Substitutions in a nanobody against a cupin domain-containing protein

Target, a cupin domain-containing protein from Pseudomonadota: MPFFNLDDMPPAFVTPAHSTAHGCLVSGSGIEVGVFSYKAGQGAREHFHPQEQILVVLEGVARFTLNGETHEMGPRRAVVVPPMLPHRLEAVTDVTVVSSKTMIDGVGHRIG

Starting nanobody, numbered sequentially rather than by an antibody scheme: EVQLQASGGGFVQPGGSLRLSCAASGATSDFYIMGWFRQAPGKEREFVSAILVGRRITHYYADSVKGRFTISRDNSKNTVYLQMNSLRAEDTATYYCAWQNTYSSISPPLYWGQGTQVTVSS

Computed backbone of the complex, before any changes:
């Protein structure tokens, strides 16, 4: 059944080793989308992956570094992360984001 | 902890070839991604190539190097190679390897090696 209510899905830490992202994932065959929260002062450590990623800030402010270039991102701001480029996220306030990634060999956001 | 030793850089004329090596020590996972990046003075770091070692092996290349560079690994060692053919002046940069475990409920940190200089000039 391809219809989901994220409020009915059990949230979990999505990439706990390099990120404190907490939320839900919806996985398709080619694309995965998640809605994640970070508490102020937390975030995702620098990493890279073959999946292209697009991240949109819904609430709060994050500081996002892509390949050494840092931007503050408030609500309705977005970033495209090309394949293999190192990137990092720091939550300036509590922040909620939508993150989309391509699926490669059945893997999207969860890399380990 | 993982330590990376990058080597094989040097001076070469345009059209020439070099082979870079990145040896990983302290790595305990059979599943990883190892990437090559490069940076010239005053320029942004650029992705060059990567090898993803998982249930199968997948190779990745930046558009600027496709057809000229080949990434491979030594089956018996934790060493990854970058064969660079048909070198051009714009390939001049310090080349860095990076390593990241691709398996585990705990994703390990990204490790960077020391750079190795590649200079392509007449």
């Amino acid at each position: 059944m391809p219809f989901f209510n994220l409020d009915d899905m059990p949230p979990a830490f999505v990439t706990p080793a390099h990120s404190t992202a907490h939320g839900c994932l919806v996985s398709g065959s080619g694309i995965e989308v998640g809605v994640f929260s970070y508490k102020a002062g937390q975030g995702a450590r620098e990493h890279f992956h073959p999946q292209e990623q697009i991240l949109v800030v819904l609430e709060g402010v994050a500081r996002f570094t892509l390949n050494g270039e840092t931007h503050e991102m408030g609500p309705r701001r977005a970033v495209v992360v090309p394949p293999m480029l190192p990137h990092r996220l720091e939550a300036v306030t509590d922040v909620t984001v939508v993150s989309s990634k391509t699926m490669i060999d059945g893997v999207g956001h969860r890399i380990g | 902890e993982v330590q990376l030793q990058a080597s094989g850089g040097g001076f070469v004329q345009p059209g020439g070839s070099l082979r870079l090596s990145c040896a990983a020590s302290g790595a305990t996972s059979d599943f990883y991604i190892m990437g090559w990046f490069r940076q010239a003075p005053g320029k942004e770091r650029e992705f060059v190539s990567a090898i993803l070692v998982g249930r199968r092996i997948t190779h990745y290349y930046a558009d600027s190097v496709k057809g000229r560079f080949t990434i491979s690994r030594d089956n018996s060692k934790n060493t990854v190679y970058l064969q660079m053919n048909s070198l051009r002046a714009e390939d001049t940069a310090t080349y860095y390897c990076a390593w990241q475990n691709t398996y585990s409920s705990i994703s390990p940190p990204l490790y960077w090696g020391q750079g190795t200089q590649v200079t392509v000039s007449s």

All structures and binding outcomes here are computed predictions, not measurements.

Problem. Binder A50, in CDR2, rests against target M84, while S105, in CDR3, grazes target P16. Is the nanobody predicted to bind better with A50D and S105R?

Solution. No, far worse, and the starting design stays. The candidate has no reliable modelled placement. Burying a charge beside the methionine may be costly, but either substitution could be responsible.

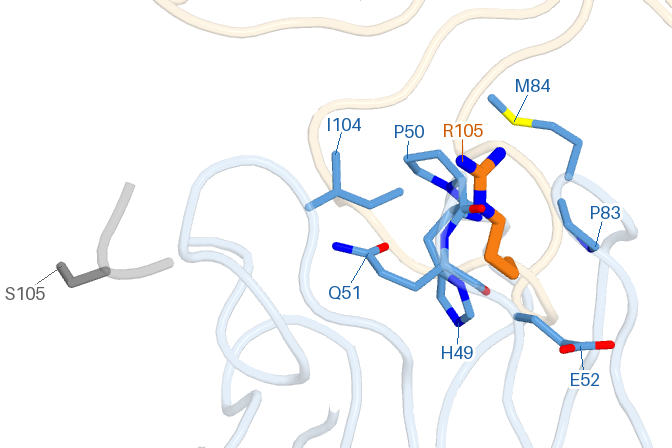
S105R overlaid on the earlier pose near target H49, P50 and M84, with the old side chain gray, the new orange and target residues blue. Throughout, dashed lines are the polar contacts of just the one model drawn; the text follows the consensus of the predictions, so the two can differ.

Problem. Binder R56, in CDR2, forms a salt bridge with target D105. Would R56A make predicted binding worse or better?

Solution. Neither. Alanine makes no lasting contact, suggesting that the bridge adds little, as is common when water competes for charges.

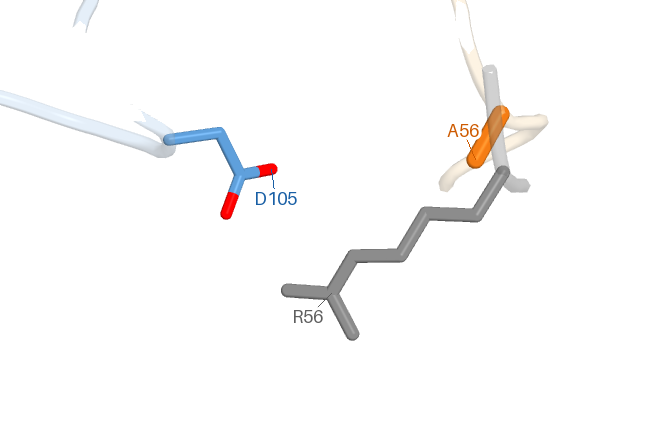
R56A with target D105.

Problem. Binder I33, in CDR1, lies against target F48 and M84, and T58, in CDR2, brushes target D105. Would I33T with T58R be expected to mature affinity?

Solution. No, predicted affinity stays flat. T33 keeps only target F48, while R58 takes over the salt bridge to target D105 from binder R56, probably an even trade of bridges.

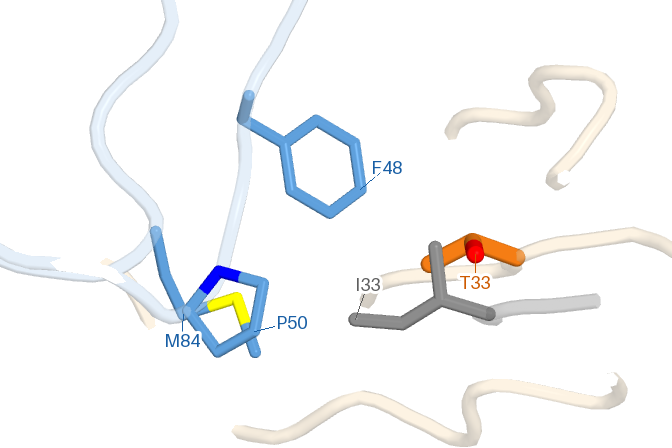
I33T with target F48, P50 and M84.

Problem. I33M alone replaces the same isoleucine against target F48 and M84. Is it modelled as affinity-enhancing, affinity-reducing or neutral?

Solution. Affinity-enhancing in the model, and it becomes the best design so far. Methionine keeps both contacts and adds target P50. Its longer, flexible side chain probably fits this nonpolar patch more closely.

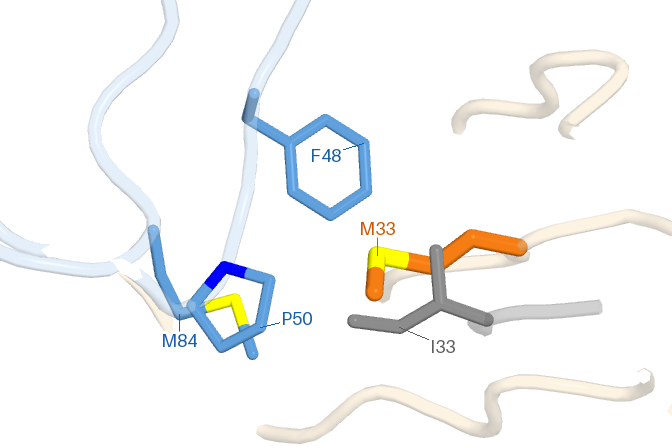
I33M with target F48, P50 and M84.

Problem. Binder M33 now touches target F48, P50 and M84. Does M33W improve predicted binding?

Solution. No, it is far worse, and methionine stays. No dependable bound arrangement emerges. The rigid ring may be hard to accommodate in this particular design, though no contacts are available to confirm that.

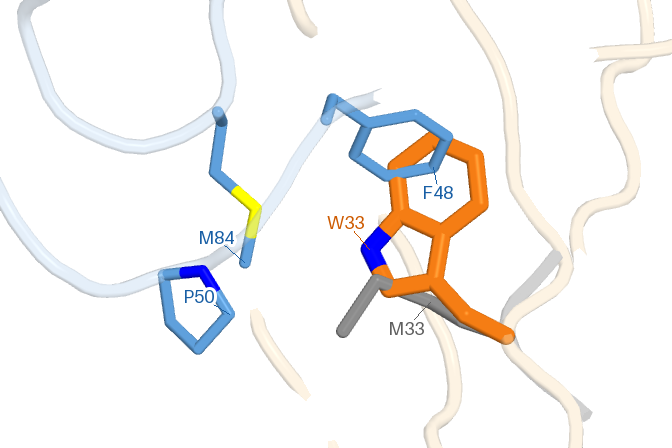
M33W overlaid on the earlier pose, with target F48, P50 and M84.

Problem. Binder Y103, in CDR3, just reaches target I111. Hypothetically, would Y103W weaken or strengthen binding?

Solution. Neither, by prediction. Tryptophan only skims target I111 and G112, so the larger ring probably buries little extra surface.

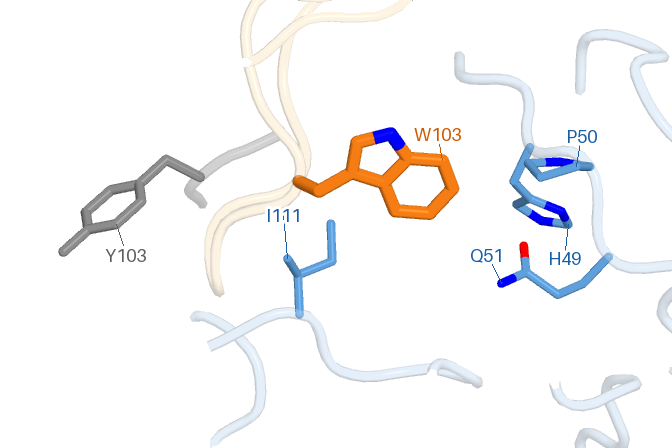
Y103W with target H49, P50, Q51 and I111.

Problem. Binder I106, in CDR3, leans on target F13 in the best design so far. Would I106P count as affinity-maturing?

Solution. No, computed affinity holds level. Proline merely brushes target P16, which suggests that the F13 contact is dispensable.

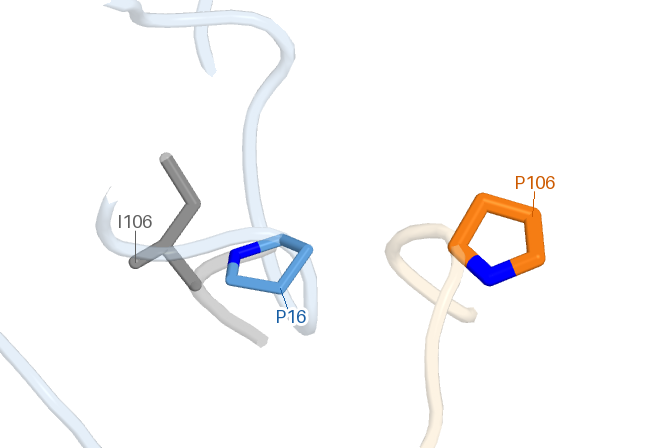
I106P near target P16, with the old binder overlaid on the new pose.

Problem. Binder M34, in CDR1, grazes target F48, and P109, in CDR3, grazes target R45 and E46. Is M34V with P109L expected to enhance affinity, reduce it or be neutral?

Solution. It enhances predicted affinity, and both substitutions join I33M in the best design so far. V34 still hardly meets target F48, whereas L109 settles against target H18 and H47. Leucine covering those rings is a plausible cause, but neither substitution is tested alone.

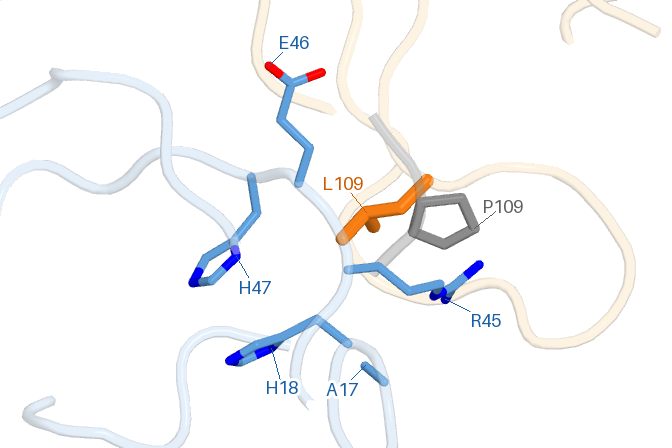
P109L with target A17, H18, R45, E46 and H47.

Problem. Binder A50 sits against target M84. Is binding predicted to be better with A50V?

Solution. No, worse, so alanine stays. Valine reaches target F48 as well as M84, but the binder shifts, parting its Y103 from target G112 and its L109 from target H18. Extra bulk here seems to disturb packing elsewhere.

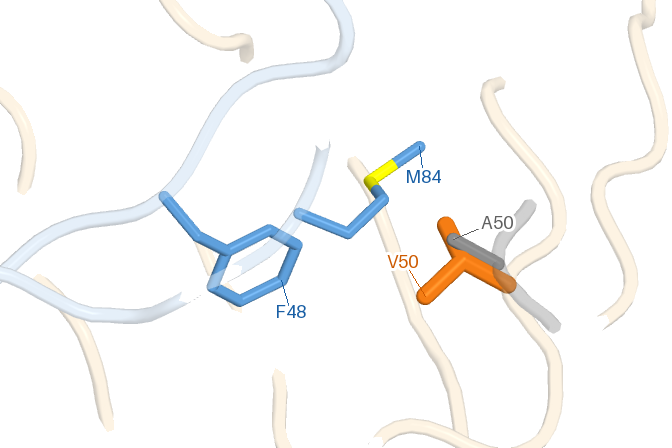
A50V with target F48 and M84.

Problem. In the best design so far, binder I106 has no stable target contact. Would I106P now make modelled binding worse or better?

Solution. Neither. Proline also finds no partner, and the loop apparently tolerates its stiffer backbone.

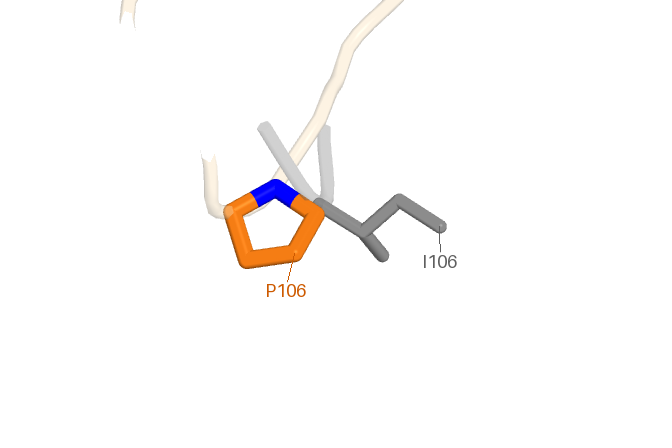
I106P, with no target residue near enough to draw.

Problem. With V34 and L109 in place, binder M33 contacts target F48 and M84. Would M33W mature predicted affinity in this setting?

Solution. No, it stays flat, and methionine is retained. Tryptophan touches target F48, P50 and M84. Binder L110 gains target P86, while binder W112 loses its hydrogen bond to target E46, so gains and losses may cancel. The same substitution fares far worse before M34V and P109L, showing that its effect depends on the rest of the binder.

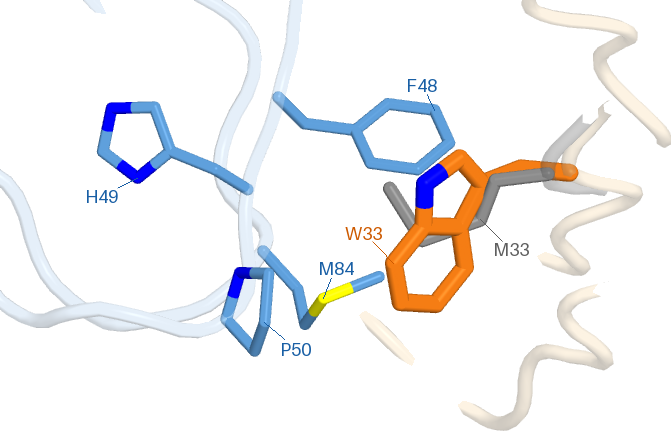
M33W with target F48, H49, P50 and M84.

Problem. In CDR3, binder I106 lacks a steady partner and S107 lightly touches target R45. Should I106P with S107D be classed as affinity-enhancing, affinity-reducing or neutral?

Solution. Neutral, as computed. P106 remains unengaged, binder D107 and S105 form backbone hydrogen bonds with target R45, and binder S104 meets target A17. Binder Y103 leaves target G112, perhaps offsetting those additions.

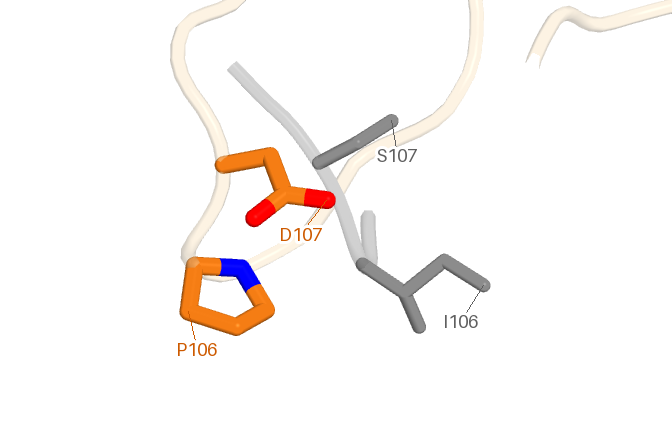
S107D and I106P, with no target residue near enough to draw.

Problem. Binder G35, in CDR1, makes only glancing contact with target F48. Does the nanobody bind better in the model with G35S?

Solution. No, far worse, and glycine stays. Binder S35 and A98 both press on target F48, while binder Y103 loses target G112. Glycine probably leaves room for the phenyl ring, which even a small polar side chain may crowd.

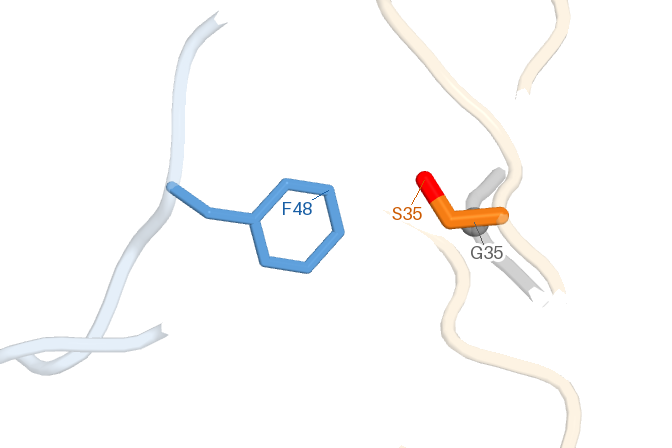
G35S with target F48.

Problem. In CDR3, binder T102 skims target A17, I111 and G112, and binder Y103 rests on target G112. Hypothetically, would T102D with Y103W worsen or improve binding?

Solution. Neither is predicted. The new residues make no sustained target contact, so this stretch seems to contribute little.

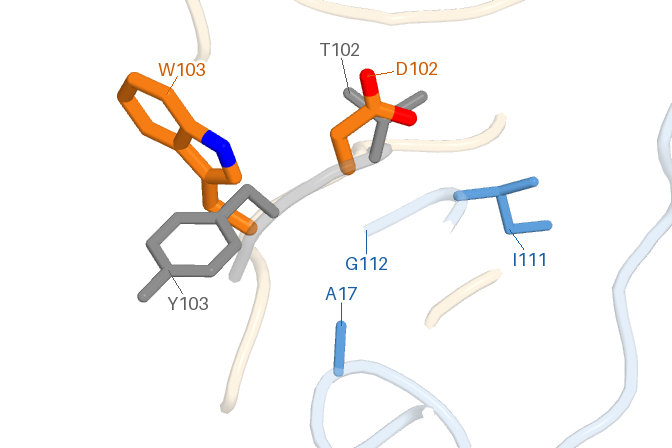
Y103W and T102D with target A17, I111 and G112.

Problem. Binder G35 scarcely meets target F48, and binder A50 lies against target M84. Would G35Y with A50S be considered affinity-maturing?

Solution. No, it erodes predicted affinity severely, and no convincing complex is modelled. Tyrosine may occupy the room target F48 needs, consistent with G35S, although a hydroxyl beside target M84 could also hurt.

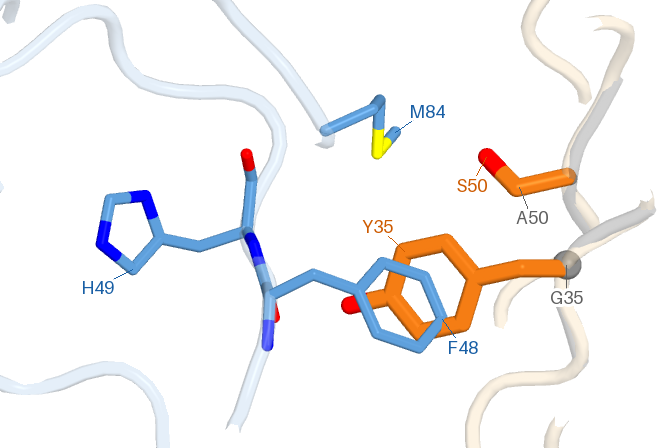
G35Y and A50S overlaid on the earlier pose, with target F48, H49 and M84.

Problem. Binder Y103 lies against target G112. Is Y103L predicted to be affinity-enhancing, affinity-reducing or neutral?

Solution. Neutral, so tyrosine stays. Leucine only brushes target I111. As with tryptophan, the result suggests that this position does little to hold the complex together.

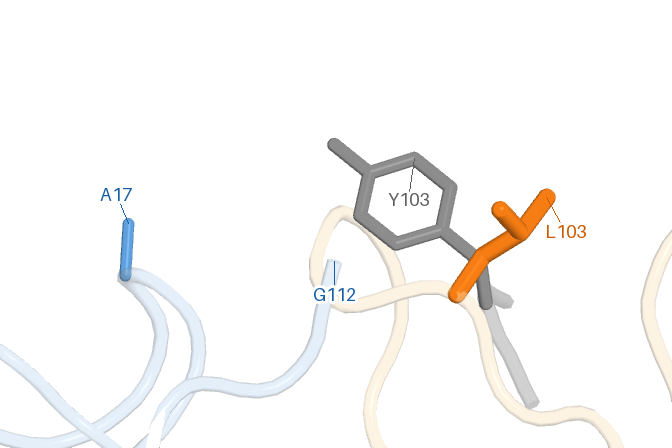
Y103L with target A17 and G112.

The best design overall carries I33M, M34V and P109L, has a confidently modelled interface, and is predicted to bind far better than the start: EVQLQASGGGFVQPGGSLRLSCAASGATSDFYMVGWFRQAPGKEREFVSAILVGRRITHYYADSVKGRFTISRDNSKNTVYLQMNSLRAEDTATYYCAWQNTYSSISPLLYWGQGTQVTVSS

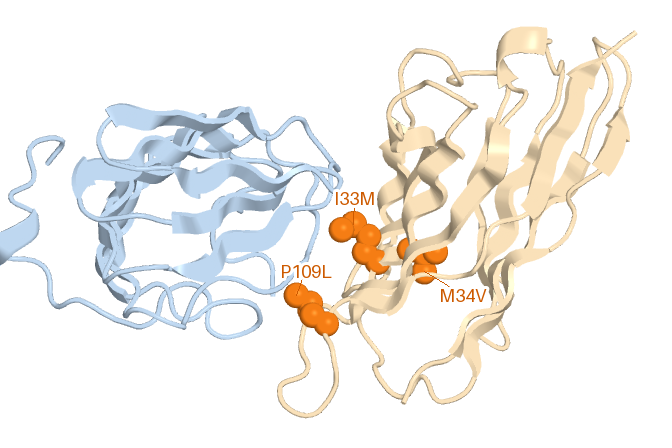
The final complex, with the target pale blue, the binder pale orange and the side chains at I33M, M34V and P109L as orange spheres.

The predictions favor a binder that covers target F48, M84, P50 and P86 with nonpolar and aromatic side chains. Binder M33, A50 and L110 do this together with framework F37, F47, Y60 and W112. Hydrogen bonds link binder Q100 to the target F48 backbone, binder R45 to target N67, and binder W112 to target E46, though no candidate substitutes these residues.

The favored choices are flexible methionine at binder position 33, leucine at 109 against target H18 and H47 alongside valine at 34, and very small residues at 35 and 50, namely glycine and alanine. Added bulk at those last two positions is best avoided, even when it creates contacts, and tryptophan at 33 is neutral at best. The substitutions tried at binder positions 56, 58, 102, 103, 106 and 107 offer no predicted gain.